# Reshaping a minibinder against a TetR family regulator

The target is a TetR family transcriptional regulator from Actinomycetes.

Target sequence: MRADARANRDAILAAARTLYASDSVVPYSAVAAEAGVGIATLYRHFPTPDDLIEGLARDIAAQIRDICARRLEEMGTDPAAGWTGFAGDIAALRLGILFPHLFRGLSTDTLPRSIHDLREETFGAIDTVVDAARSAGLVRHDASTLQIHLGLSLLTRPTPEIVDQLVPGLTDWLIDVFLRGLRP

Starting binder: GDEDYETLREIFRSGDIDALVEFLSQFTFSEIKALVDEAEENGEEDLAWLIQNIVFFEGFDPDNPENR

All structures and binding outcomes here are computed, and none is measured.

## 1. Q52Y

In the starting design, our first template, binder Q52 in helix 4 rests against target P100 and F103. Is tyrosine predicted to make the association less stable?

Yes, it becomes less stable, so the template stays. Y52 adds a hydrogen bond to target R104, but binder F56 loses target L106 and F57 loses target F99. The rigid ring may unsettle neighbouring packing.

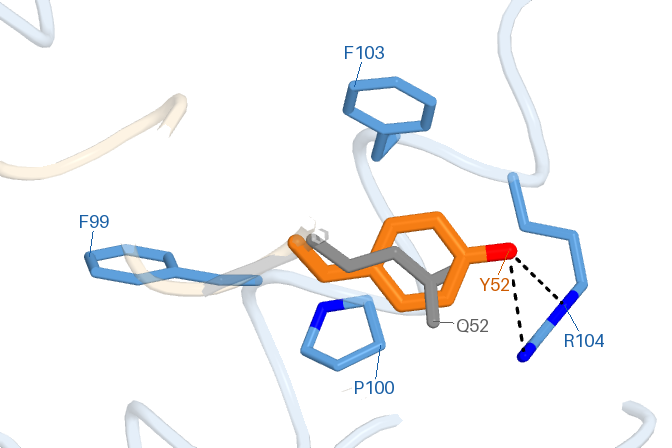
Q52Y beside target P100, F103 and R104, with the old side chain gray, the new one orange and target residues blue. Here and below, any dashes link polar atoms that lie close in one sampled model; some don't hold up in repeat predictions, and the text doesn't count them.

## 2. I32L+Q52K

Binder I32 in helix 3 touches target F103, as does Q52. Does predicted binding go down after these replacements?

No, it goes up, and this variant becomes the template. The contacts do not explain why: L32 only grazes F103, and K52 keeps glutamine's partners while bringing positive charge near target R104.

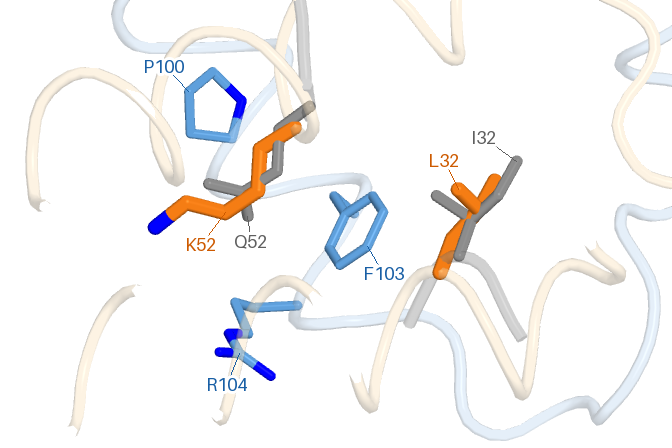
I32L+Q52K with target P100, F103 and R104.

## 3. K33R+L50A+F57Y

Binder K33 touches target F103 and hydrogen-bonds to the T108 backbone. In helix 4, L50 meets target L150, and F57 sits among target F123, T145, L146 and H149. Is this combination favourable or unfavourable for predicted binding?

Strongly unfavourable, and it is dropped. No reliable bound arrangement emerges. Shrinking L50 or putting a hydroxyl in a largely nonpolar pocket could be costly, but neither is tested alone.

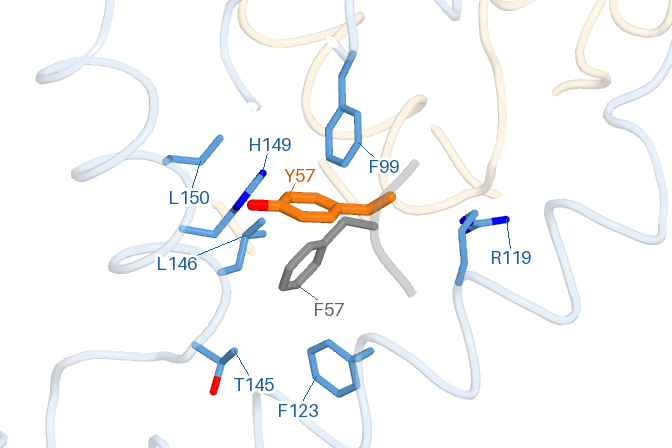
F57Y laid onto the earlier design's pose, near target F123, T145, L146 and H149.

## 4. L32I+F57M+E58M

Binder L32 grazes target F103, F57 occupies its pocket, and loop residue E58 brushes target R119 and F123. Do these replacements make the modelled association less stable?

No, stability is about the same, and the template stands. I32 restores packing with F103, M57 shifts to target F99, H149 and L150, and M58 reaches F123 and L146. The second methionine may cover for the lost ring.

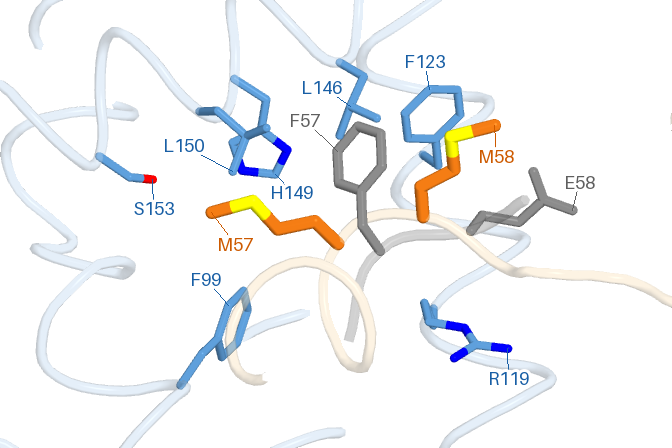
F57M+E58M among target F99, F123, L146, H149 and L150.

## 5. F29A+F60L

Binder F29 in helix 3 lies against target F103, L106 and loop residues D109 to L111. The backbone of F60, in the binder's loop, hydrogen-bonds to target R119. Is binding expected to fall?

No, it stays level, and neither replacement is kept. A29 meets target T108, L111 and P112, L60 skims target I115, and binder K33 switches backbone partners. This edge seems able to rearrange around a smaller residue.

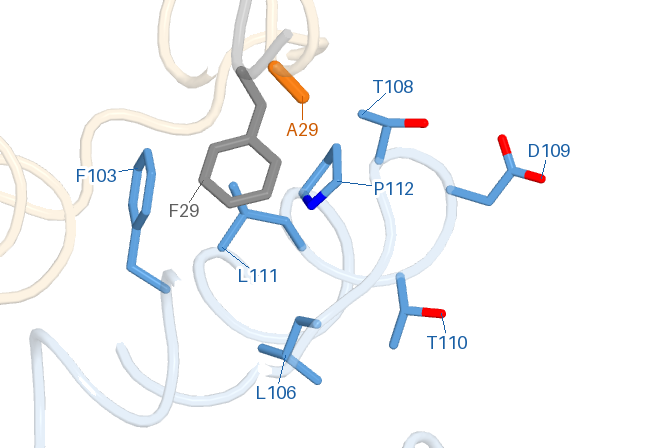
F29A beside target F103, L106 and T108 to P112.

## 6. K52Y+V55G+F60L

Binder K52 and V55, both in helix 4, touch target F103, and the backbones of V55 and F60 bond to target R119. Do predictions make this set favourable or unfavourable?

Very unfavourable. It yields no trustworthy complex and is discarded. Y52 has already fared poorly alone, while glycine removes a nonpolar side chain and may loosen the helix.

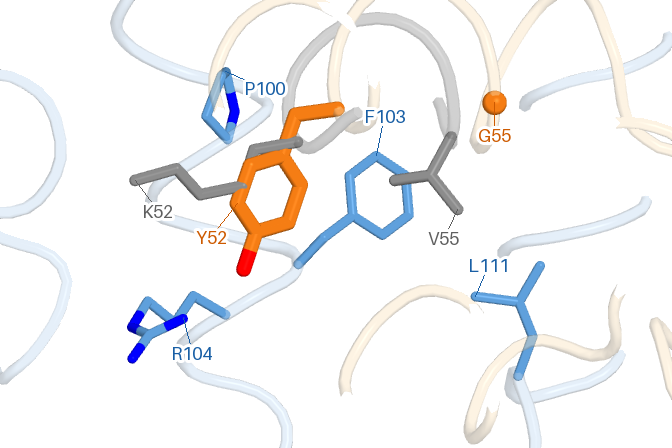
K52Y+V55G with target P100, F103, R104 and L111.

## 7. K52M+F56T+E58M

Binder K52 lies near the like charge of target R104. F56 in helix 4 contacts target F99, L102, F103, L106 and I115, while E58 makes little contact. Is the association predicted to lose stability?

No, it gains stability, and all three replacements enter the template. M52 packs against target P100, F103 and R104, and M58 against F123 and L146. T56 retains only F99, but its backbone and that of M58 bond to R119. Trading two charges for flexible nonpolar chains plausibly helps, though no replacement is isolated.

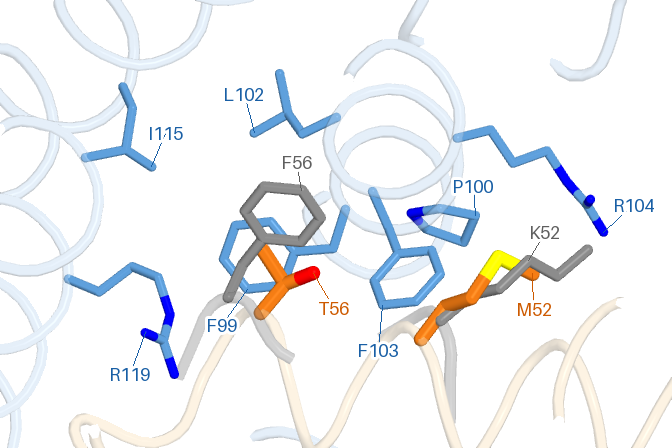
K52M+F56T near target F99, P100, F103, R104 and R119.

## 8. L32F+N53Q

Binder L32 now rests on target F103, and N53 in helix 4 hydrogen-bonds to target H149 and the G96 backbone. Does computed binding drop with larger residues here?

Yes, it drops, so the template is unchanged. F32 still touches F103, and Q53 keeps both bonds while adding target F99 and L150. These contacts leave the decline unexplained.

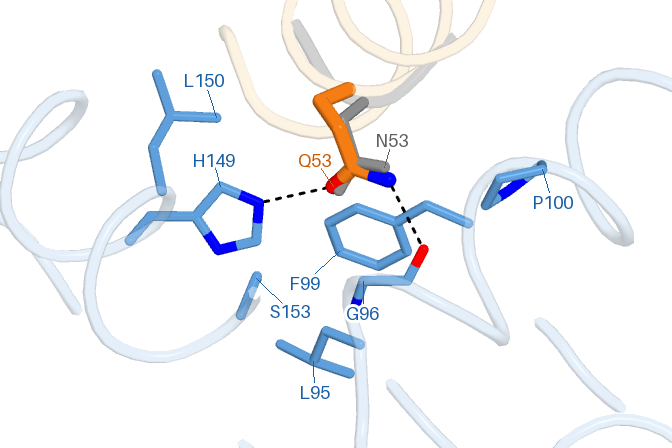
N53Q among target G96, F99, H149 and L150.

## 9. T56M

Binder T56 touches target F99 and bonds through its backbone to target R119. Is methionine favourable or unfavourable for modelled binding?

Favourable, and it joins the template. M56 gives up that bond but spans F99 and F103, and binder N53 also gains contact with F99. A longer nonpolar chain probably suits these aromatic rings better than a short, polar, branched one.

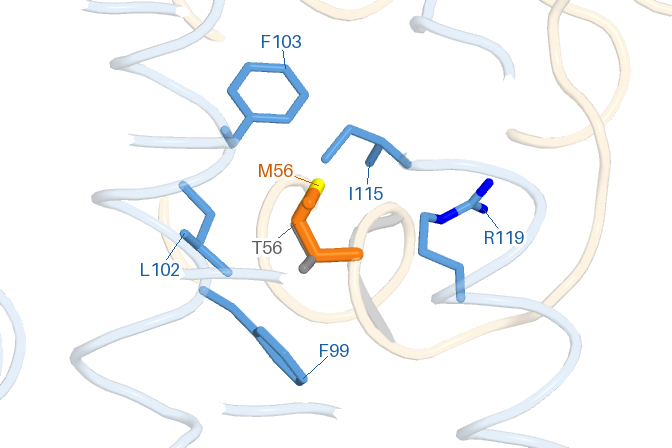
T56M beside target F99, L102, F103, I115 and R119.

## 10. S30G+V55Q+G59N

Binder S30 in helix 3 touches target D109 and shares a backbone hydrogen bond with it. V55 meets target F103, and loop residue G59 skims target H116, R119, E120 and F123. Does this variant destabilise the predicted association?

Yes, it is less stable and is set aside. G30 keeps only the backbone bond, Q55 retains valine's partners, and N59 reaches E120. Binder F60, P62 and D63 each lose a contact, suggesting that replacing glycine may disturb the loop.

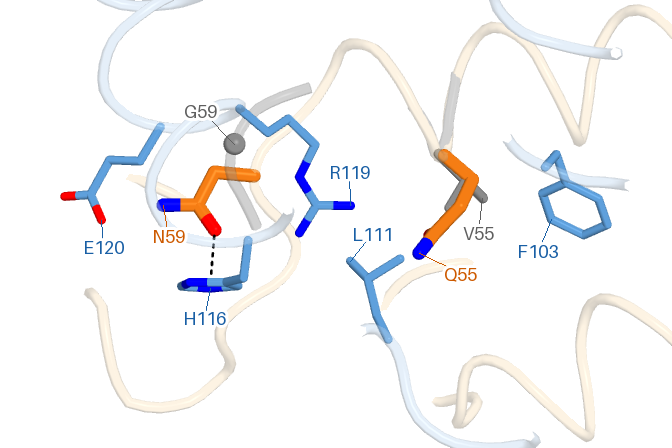
V55Q+G59N with target F103, H116, R119 and E120.

## 11. M52V+F57Y

Binder M52 covers target P100, F103 and R104. F57 nestles among target F99, F123, I126, T145, L146 and H149. Does predicted binding go down?

Yes, sharply, and the template holds. V52 trades R104 for F99, Y57 loses F99, I126 and H149, and binder S30 lets go of target D109. The pocket may accommodate the hydroxyl poorly, although valine could share the blame.

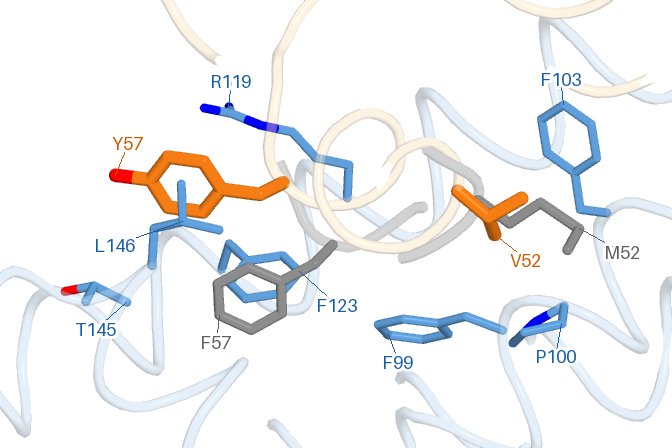
M52V+F57Y near target F99, P100, F103, F123, T145 and L146.

## 12. K33Y+E40Q+F57L

In helix 3, binder K33 bonds to the target's T108 backbone and E40 forms a salt bridge with target R104. F57 fills its pocket. Is this trio expected to be favourable or unfavourable?

Strongly unfavourable, and it is not kept. Without a dependable bound structure, the cause is uncertain. Losing lysine's amine, the salt bridge or the aromatic ring could each matter.

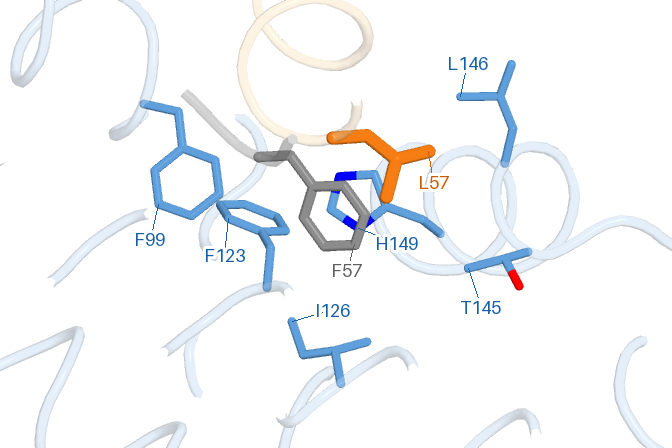
F57L with target F99, F123, I126, T145, L146 and H149.

## 13. V36I

Binder V36 in helix 3 leans on target F103. Does isoleucine make the computed association less stable?

Yes, it does, so valine stays. I36 gains no new partner, and binder S30 loses its packing against target D109. The extra carbon may nudge the helix out of place.

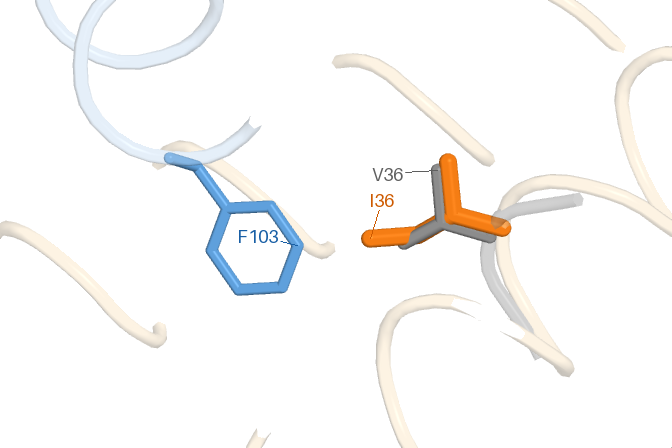
V36I against target F103.

## 14. F60L+D63W

In the binder's loop, the F60 backbone bonds to target R119, while D63 touches target T110 and bonds to the L111 backbone. Is binding predicted to decline?

No, it holds level, and the template is retained. L60 loses its bond, while W63 packs against target P112, R113 and H116. Binder F29 and S30 lose contacts with the target loop, so gains and losses may cancel.

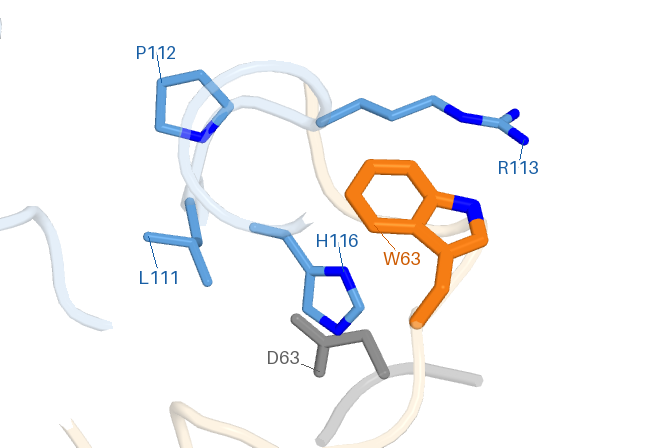
D63W near target L111, P112, R113 and H116, with the old binder laid onto the new pose.

## 15. I17L+L32I

Binder I17 in helix 2 touches target L146, and L32 touches target F103. Are these swaps favourable or unfavourable for predicted binding?

Neither; they look neutral and are not adopted. L17 adds target Q147 and L150, and I32 keeps F103. Similarly sized nonpolar chains seem to serve about equally.

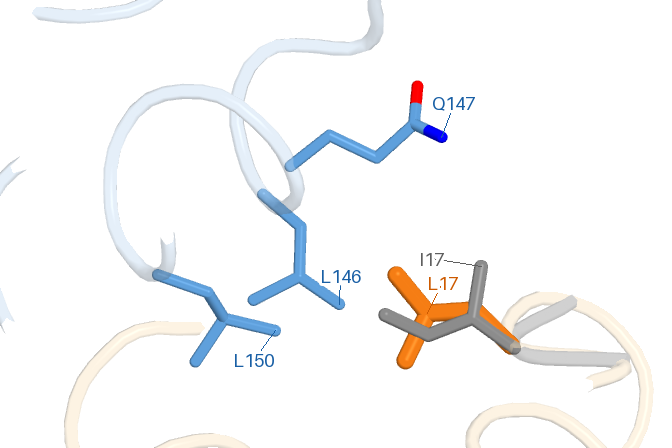
I17L beside target L146, Q147 and L150.

## What does this target want from a binder?

The best design is variant 9, carrying I32L+Q52M+F56M+E58M relative to the start, with far better predicted binding and a confidently modelled interface.

Final binder: GDEDYETLREIFRSGDIDALVEFLSQFTFSELKALVDEAEENGEEDLAWLIMNIVMFMGFDPDNPENR

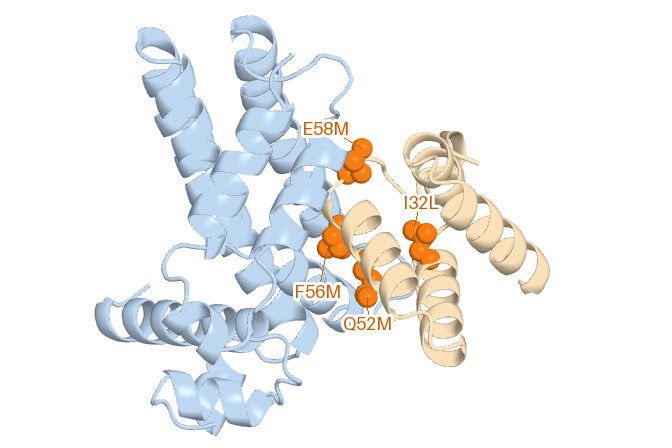
The final complex, with the target pale blue, the binder pale orange and side chains that differ from the start as orange spheres.

The predictions favour nonpolar cover for target F99, P100 and F103: flexible methionines at binder positions 52 and 56, supported by L32, V36 and V55. Binder F57 and M58 cover target F123 and L146, while W49 and L50 meet target L150. Polar anchors in the best design include binder K33 to the target's T108 backbone, E40 to R104, N53 to G96 and H149, and backbone bonds to R119. Binder positions 17, 29, 60 and 63 appear more forgiving.

The predictions argue against tyrosine at binder position 52 and isoleucine at 36. Tyrosine or leucine at 57 and glycine at 55 are also suspect, though tried only in combinations. Extra contacts alone do not guarantee better predicted binding.